Designing a minibinder against NudC domain-containing protein 2

The target is NudC domain-containing protein 2, from an amniote; the sequence used here may cover just one domain. The binding site is a set of β-strands with neighboring loops and helices, where threonines and hydrophobic side chains lie among charged residues.

Target sequence: MSAPFEERSGVVPCGTPWGQGYQTLEEVFIEVQVPPGTRAQDIQCGLQSRHVALAVGGREILKGKLFDSTIADEGTWTLEDRKMVRIVLTKTKRDAANCWTSLLESEYAADPWVQDQMQRKLTLERFQKENWGLNSSSCT

The starting binder has 67 residues and meets the site with two helices: SNEEKIRRVMRLIRLEYDTARKLLERLEEEGPDMSPEEQADIVEEFKVVLRQALRFVEMLREALAQQ

Predicted starting complex, target first:
């Protein structure tokens, strides 16, 4: 039973042909697999409030309008372990009601089960952030 | 709020710091087996990472000044 009921205390990834995306209340992460030997100078990455573009060695991997707006000057990317570009974006709307159900407005939608798990995780994170008293001594 | 921005920006600085640390470690550990071109590529990547870190440090300075 362990595989179907894996612990979900981390992130809920949405797979794509080139990698995956996942989110927290405040951030969106886009992870793109790149060819071995890729250098930082081979990466062209444009990050704007509502738009992302990533090309590797001149080959476009991802380009389009984000699902929702982000804070442009907080966007960044890193090249991880010579095999992955990780893009980190800060959501403009950081409430649990603002779950991204796709990476782009019209592409990379999570399937319904993954969308439900993402929403449940964000709802739990908001609940824990609000510190509403499950650990309160007033209840014990 | 300004406190939330400070926290987010500090996480971004941490991200760039961790990336830079890994690049330095790789150069130390694998450098003897690298070509000069590969070493130069890592140094250029290191410079890109430090430029981003400085950008976020400036954002942190501005946010702290608004407290």
């Amino acid at each position: 039973m362990s595989a179907p009921f894996e612990e979900r205390s981390g992130v809920v990834p949405c797979g794509t042909p080139w990698g995956q995306g996942y989110q927290t209340l405040e951030e969106v992460f886009i992870e793109v697999q790149v060819p071995p030997g890729t250098r930082a100078q081979d990466i062209q990455c444009g990050l704007q409030s509502r738009h992302v573009a990533l090309a590797v060695g001149g080959r476009e991997i991802l380009k389009g309008k984000l699902f929702d707006s982000t804070i442009a000057d907080e966007g960044t990317w890193t090249l991880e372990d010579r095999k992955m570009v990780r893009i980190v974006l800060t959501k403009t709307k950081r409430d649990a009601a603002n779950c991204w159900t796709s990476l782009l407005e019209s592409e990379y939608a999570a399937d319904p089960w993954v969308q439900d798990q993402m929403q449940r995780k964000l709802t739990l994170e908001r609940f824990q952030k609000e510190n509403w008293g499950l650990n309160s001594s007033s209840c014990t | 709020s300004n406190e939330e921005k400070i926290r987010r920006v500090m996480r971004l600085i941490r991200l760039e710091y961790d990336t830079a640390r890994k690049l330095l470690e790789r150069l130390e550990e694998e450098g003897p087996d690298m070509s000069p071109e590969e070493q130069a590529d890592i140094v250029e990547e290191f410079k890109v990472v430090l430029r981003q870190a400085l950008r976020f440090v400036e954002m942190l300075r501005e946010a702290l000044a608004q407290q």

Every gain, loss or unchanged result below, like every structure, is a computational estimate rather than a measurement. Each variant is compared with the parent sequence, the best design at that point. Substitutions are always in the binder, and target residues are labelled as such.

1. Q: What happens with R26E in helix 1 plus R55K and F56T in helix 2? A: Predicted affinity decreases sharply. In the parent sequence, R55 hydrogen-bonds to the backbone of target D73 and G75, and F56 rests against target E74 and T76. R26 lies against target R82, so reversing its charge looks attractive. The variant cannot be placed reliably, however, and the loss cannot be assigned to any one substitution.

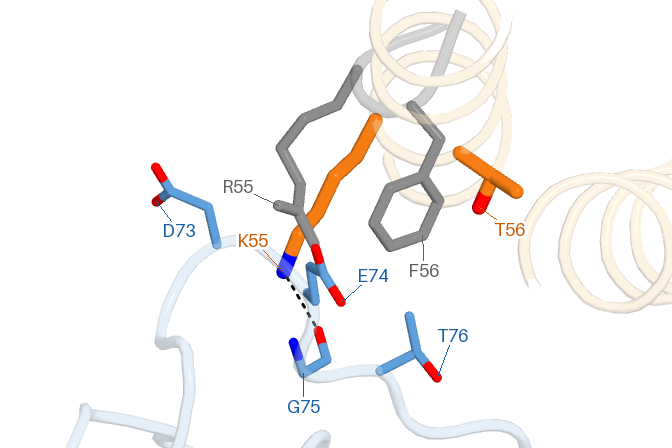
R55K and F56T near target D73, E74, G75 and T76, with old side chains gray, new ones orange and target residues blue. Here and below, any dashes link polar atoms that lie close in one sampled model; only those that persist from model to model count as bonds in the text.

2. Q: How does the combination R7Y, E30R and D41W fare? A: It is strongly disfavored by the calculation. R7 loses its salt bridge to target E26, and position 30 its glancing contact with target R82. D41 pairs with target R39 and hydrogen-bonds to target Q41, whereas W41 lies against target V12 and P13 in a different binding orientation. The lost charge pairs may help position the helices.

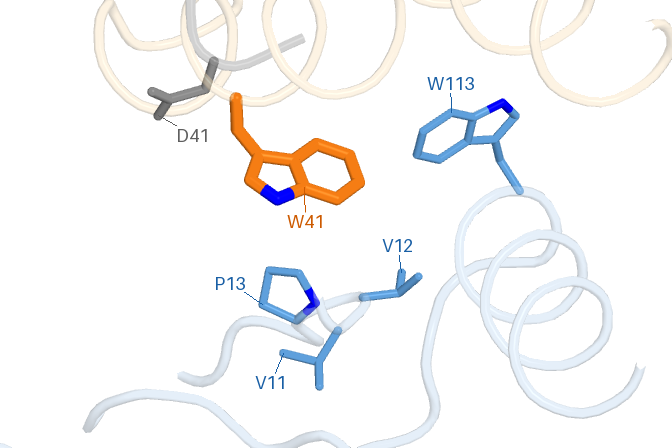
D41W near target V12, P13 and W113, with the old binder overlaid on the new pose.

3. Q: What is the effect of R26D, Q52S and R55H? A: This variant is predicted to bind much more weakly. D26 forms no lasting contact with target R82, despite the complementary charge. H55 keeps the backbone hydrogen bond to target D73 but drops the one to target G75, while S52, like Q52, only grazes target T76. All three side chains are shorter, so insufficient reach is a possible cause.

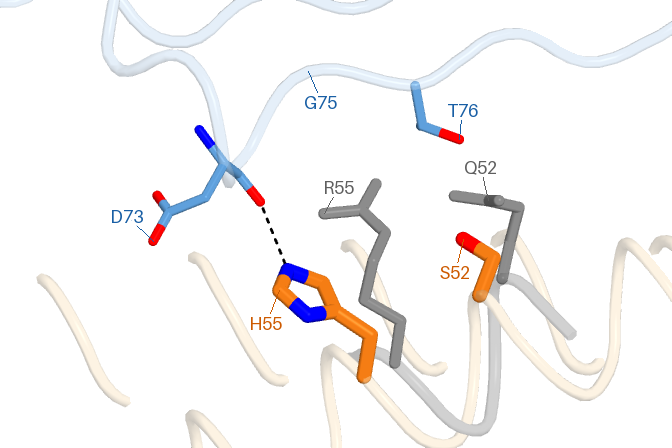
R55H and Q52S beside target D73, G75 and T76.

4. Q: What does M59A do in helix 2? A: It is expected to enhance affinity. M59 leans on target D73, while alanine makes no persistent contact. Elsewhere, binder Q52 gains a hydrogen bond to the backbone of target W77. Removing a bulky nonpolar group from beside a carboxylate may let helix 2 settle against the strand. M59A is carried forward into the parent sequence.

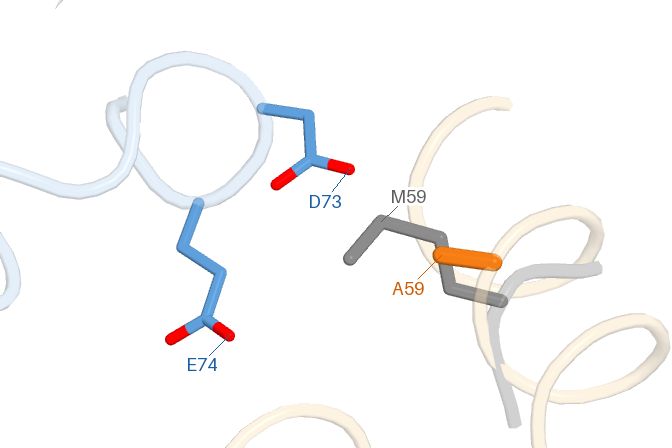
M59A beside target D73 and E74.

5. Q: How does L12N in helix 1 affect the design? A: Predicted affinity decreases greatly. Leucine sits against target E74, and asparagine instead hydrogen-bonds to that residue's backbone. Binder E4 also gains a salt bridge to target K129, and binder R8 meets target E26. These additions may not repay the cost of stripping water from a short polar side chain and losing leucine's nonpolar surface.

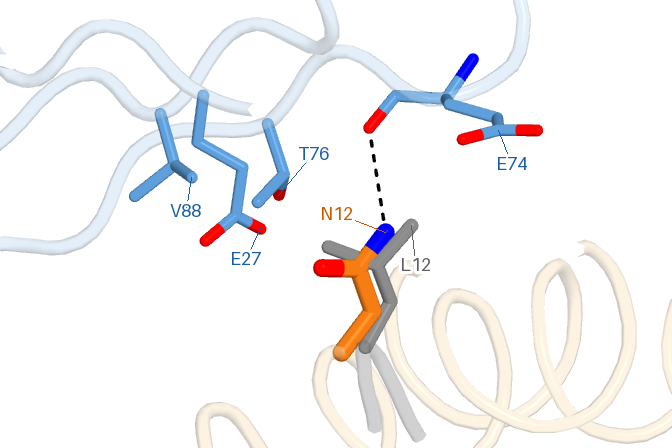
L12N among target E27, E74, T76 and V88.

6. Q: What about L12H at the same position? A: The calculation strongly disfavors it. Histidine exchanges leucine's contact with target E74 for one with target V88. That alone does not explain so large a loss, though a rigid, polar ring may fit this space poorly.

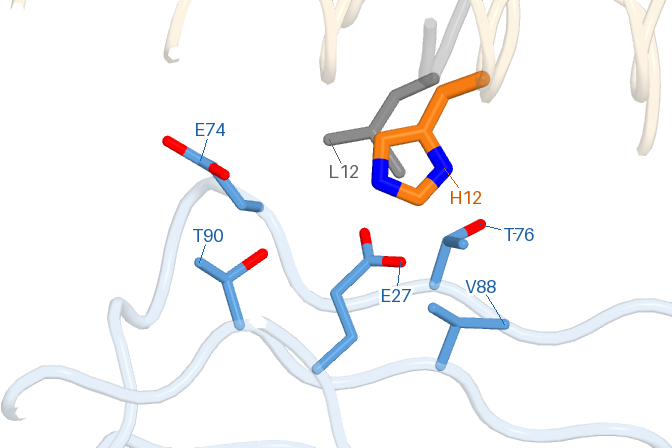
L12H among target E27, E74, T76, V88 and T90.

7. Q: And how does L12K compare? A: Predicted affinity is essentially unchanged. Lysine forms a salt bridge with target E27, touches target V88, and hydrogen-bonds to target T90 and the backbone of target E74. Its hydrocarbon stem may stand in for leucine, while the polar contacts perhaps just offset the cost of partly burying a charge. The parent sequence keeps L12.

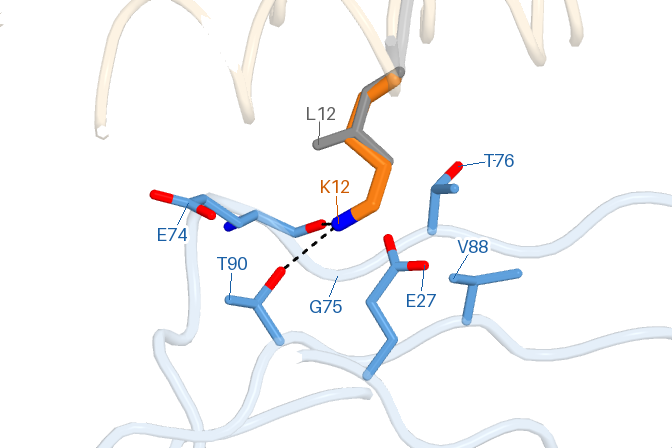
L12K surrounded by target E27, E74, V88 and T90.

8. Q: What follows from K5R in helix 1? A: The variant is predicted to bind about as tightly as the parent sequence. K5 only brushes target D73 and E74, whereas arginine makes a salt bridge to target D73. Competition from water often leaves such surface pairs worth little, which may be the case here. K5 stays.

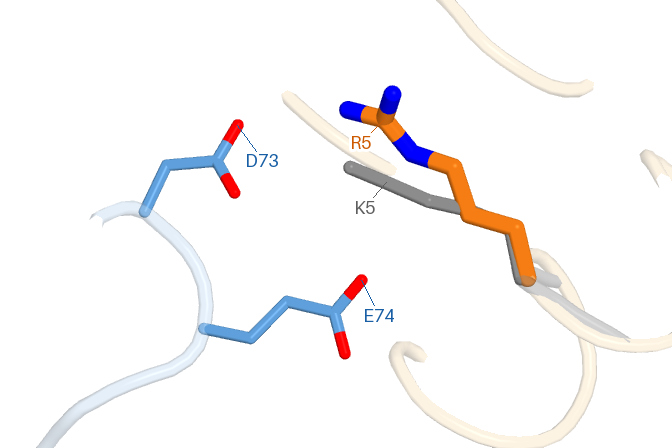
K5R next to target D73 and E74.

9. Q: What does L15A do in the middle of helix 1? A: It is expected to reduce affinity severely. L15 lies against target T78 on a strand, and with alanine no dependable bound arrangement emerges. Since this is the only substitution, it suggests that position 15 needs enough bulk to reach and cover the sheet.

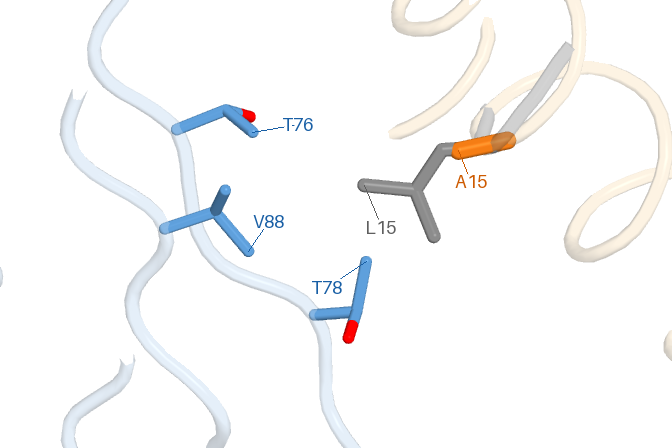
L15A near target T76, T78 and V88, with the variant overlaid on the earlier pose.

10. Q: How do E4Q, R11H and R26V act together in helix 1? A: Predicted affinity decreases steeply. In the parent sequence, E4 skims target R94, R11 forms a salt bridge with target E27, and R26 touches target R82. The variant's placement is too uncertain to describe new contacts. Histidine, shorter and mostly uncharged, is probably a poor replacement for R11, but its effect is not isolated.

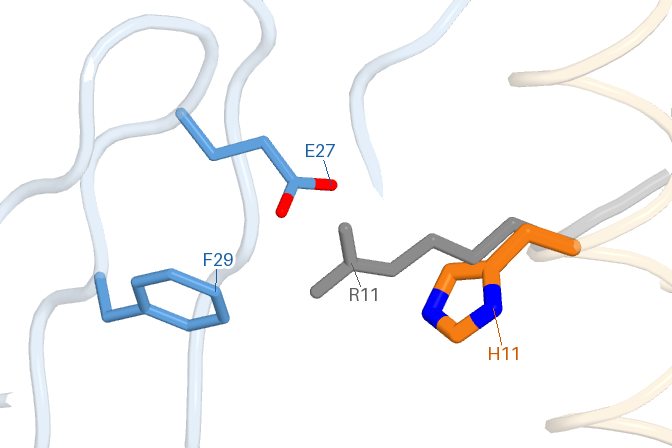
R11H near target E27 and F29, with the variant overlaid on the earlier pose.

11. Q: What is the result of E45I in helix 2? A: The binder is predicted to bind far more weakly. Isoleucine preserves the contacts with target A40 and L79 but cannot reproduce glutamate's salt bridge to target R82. Binder D41 also loses its hydrogen bond to target Q41, and a new pairing of binder R26 with target D81 does not compensate. The negative charge appears to matter despite the hydrophobic neighbors.

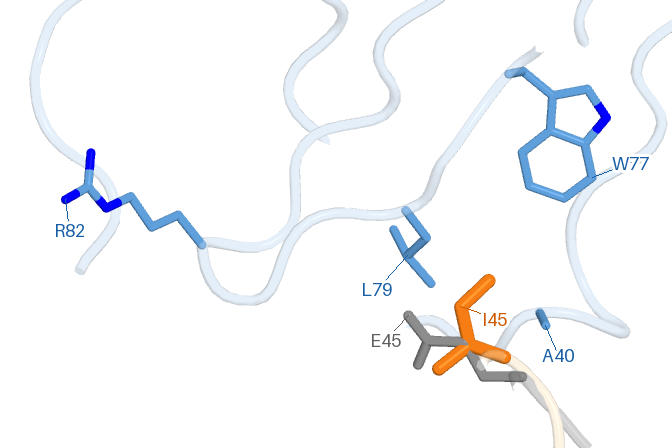
E45I among target A40, W77, L79 and R82.

12. Q: Where do K5Y, E16L and E44R lead? A: The set is heavily disfavored by the calculation. Y5 settles against target E74 and R44 hydrogen-bonds to target Q41, but L16 cannot keep glutamate's hydrogen bond to target T76. Binder R7, L12 and V48 also lose their interactions with target E26, E74 and W77, respectively. Gains at the edges seem to come at the expense of the center.

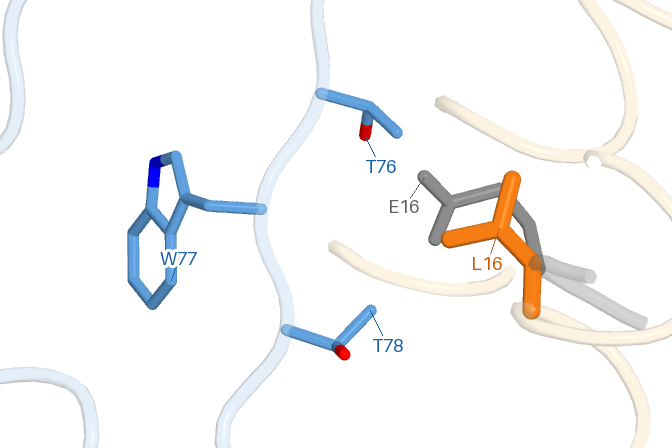
E16L facing target T76, W77 and T78.

13. Q: What happens with R8E, V9I and R11Q in helix 1? A: Together they are expected to reduce affinity greatly. The salt bridges from R8 to target E74 and from R11 to target E27 disappear, and the binder docks differently. E8 and I9 now touch target F127, with E8 near the like-charged target E130, while Q11 meets target T123. The arginines plausibly hold helix 1 over the acidic patch.

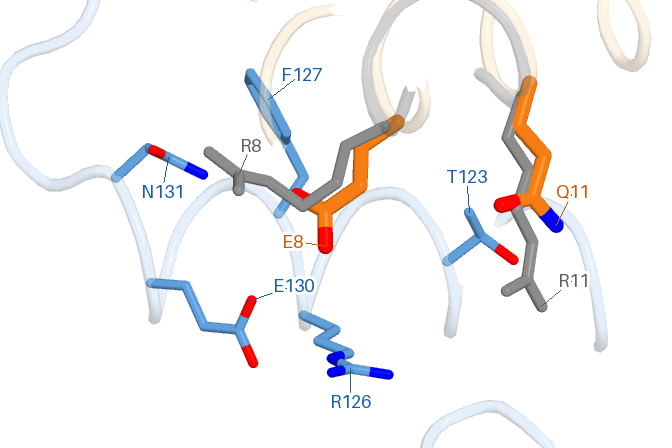
R8E and R11Q near target T123, F127 and E130, with the old binder overlaid on the new pose.

14. Q: How does a variant with L12R, D41Y and E45A perform? A: It is predicted to bind much more weakly. R12 contacts target E27 and V88 and hydrogen-bonds to target E74, T76 and T90. Y41 leaves target R39 and Q41 for target L79 and R82, and A45 gives up the salt bridge to target R82. The binder shifts, separating its V48 from target W77. Losing E45 is a likely contributor, given variant 11, so arginine at position 12 cannot be judged separately.

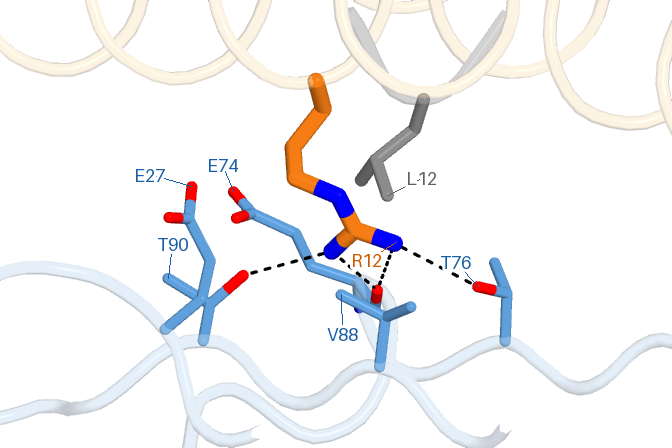
L12R among target E27, E74, T76, V88 and T90.

15. Q: What comes of L12M, L15Y and E16K in helix 1? A: Predicted affinity increases. M12 lies against target T76 and V88, where leucine touched target E74. Y15 covers target V88 and hydrogen-bonds to target T78 and E80, which leucine's side chain cannot do. K16 retains a hydrogen bond to target T76 and adds others to target T78 and the backbone of target W77. Nonpolar bulk with polar tips seems to suit this threonine-rich sheet, although no single substitution can take the credit. All three join M59A in the parent sequence.

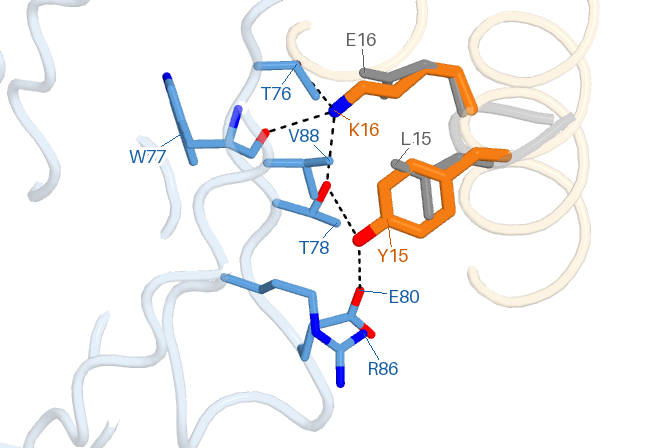
L15Y and E16K facing target T76, W77, T78, E80 and V88.

16. Q: What does R7Q change in helix 1? A: The calculation finds it roughly neutral. Arginine's salt bridge to target E26, in a loop, is lost, and glutamine makes no lasting contact. That bridge appears dispensable, perhaps because binder R11 also pairs with target E26 in this parent sequence. R7 is retained.

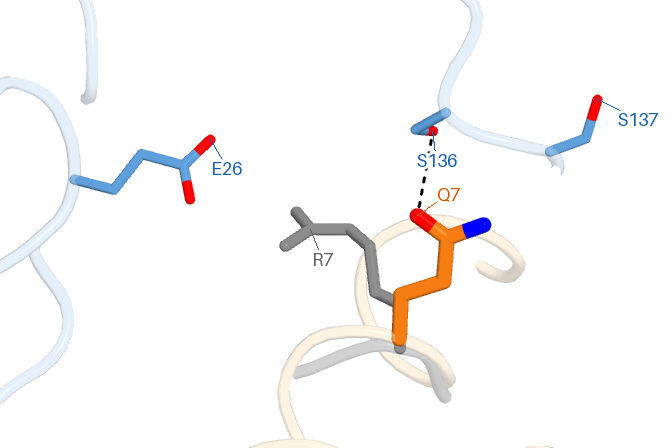
R7Q near target E26, S136 and S137.

17. Q: What is the outcome of R8T, Q52S and F56H? A: Predicted affinity decreases markedly. In the parent sequence, R8 pairs with target E74 and touches target T90, Q52 hydrogen-bonds to the backbone of target W77, and F56 covers target E74 and T76. The variant yields no trustworthy complex. Smaller side chains may weaken the hold of both helices at once.

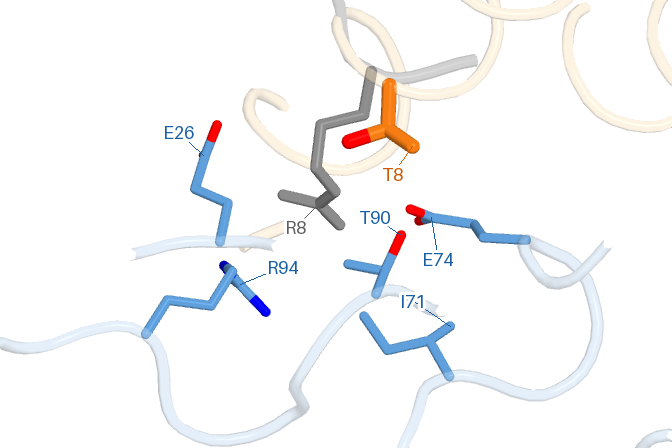
R8T near target E74, T90 and R94, with the variant overlaid on the earlier pose.

18. Q: How does R11Y fare on its own? A: It is expected to reduce affinity substantially. Arginine forms salt bridges with target E26 and E27, while tyrosine finds no stable partner. Binder M12 also loses contact with target V88, and binder Y15 its hydrogen bond to target T78. Unlike R7, R11 seems to anchor helix 1 and support its neighbors' contacts.

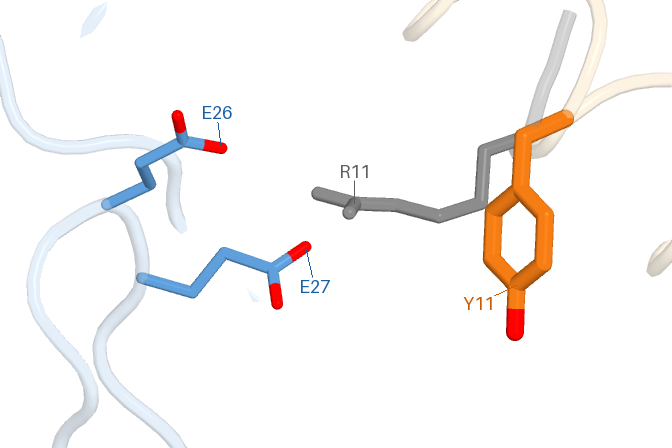
R11Y beside target E26 and E27.

19. Q: What do E4Q, K5H and D41T do together? A: The variant is predicted to bind far more weakly. Q4 merely grazes target R94. H5 hydrogen-bonds to target E74 but lacks the salt bridges that K5 now makes to target D73 and E74. T41 still touches target R39 but loses the hydrogen bond to target Q41. Binder R11 also loses its pairing with target E26. Removing charges at both ends of the interface may loosen the whole fit.

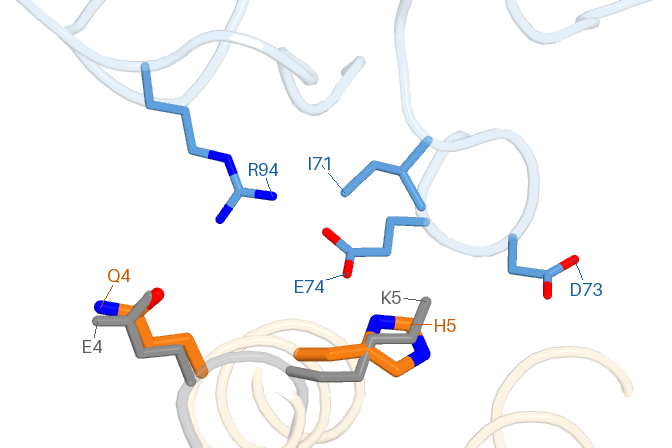
K5H and E4Q near target I71, D73, E74 and R94.

The best design overall is variant 15, which carries L12M, L15Y, E16K and M59A. It is predicted to bind more tightly than the starting binder, and its interface is modelled with confidence.

Final sequence: SNEEKIRRVMRMIRYKYDTARKLLERLEEEGPDMSPEEQADIVEEFKVVLRQALRFVEALREALAQQ

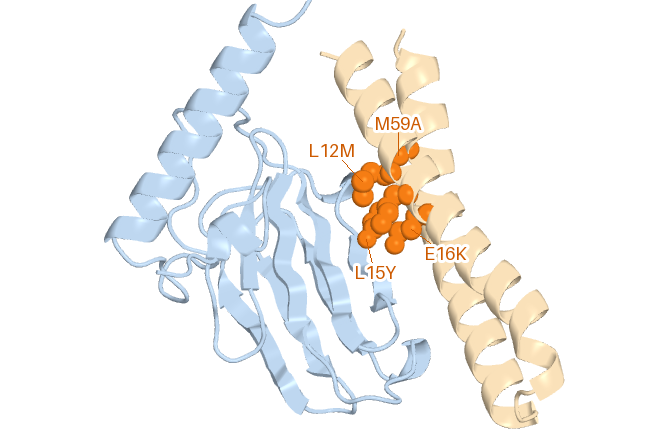
The whole final complex, with the target pale blue, the binder pale orange and side chains that differ from the start as orange spheres.

The predictions favor a binder whose helix 1 covers target T76, T78 and V88 with substantial side chains. M12, Y15 and K16 do this best as a group, combining nonpolar surface with hydrogen bonds. Position 12 also accepts leucine or lysine, whereas asparagine and histidine there, and alanine at position 15, are strongly disfavored.

Around that center, the calculation favors complementary charge. The clearest cases are arginine at binder position 11, facing target E26 and E27, and glutamate at position 45, facing target R82. Keeping binder K5, R8, D41, Q52 and F56 also looks favorable, although the losses there come only from combined substitutions. Position 5 tolerates arginine, position 7 tolerates glutamine, and position 59 prefers alanine to methionine. The predictions warn against trading the anchoring charges for hydrophobic or aromatic groups, and against assuming that an added hydrogen bond or salt bridge improves a design.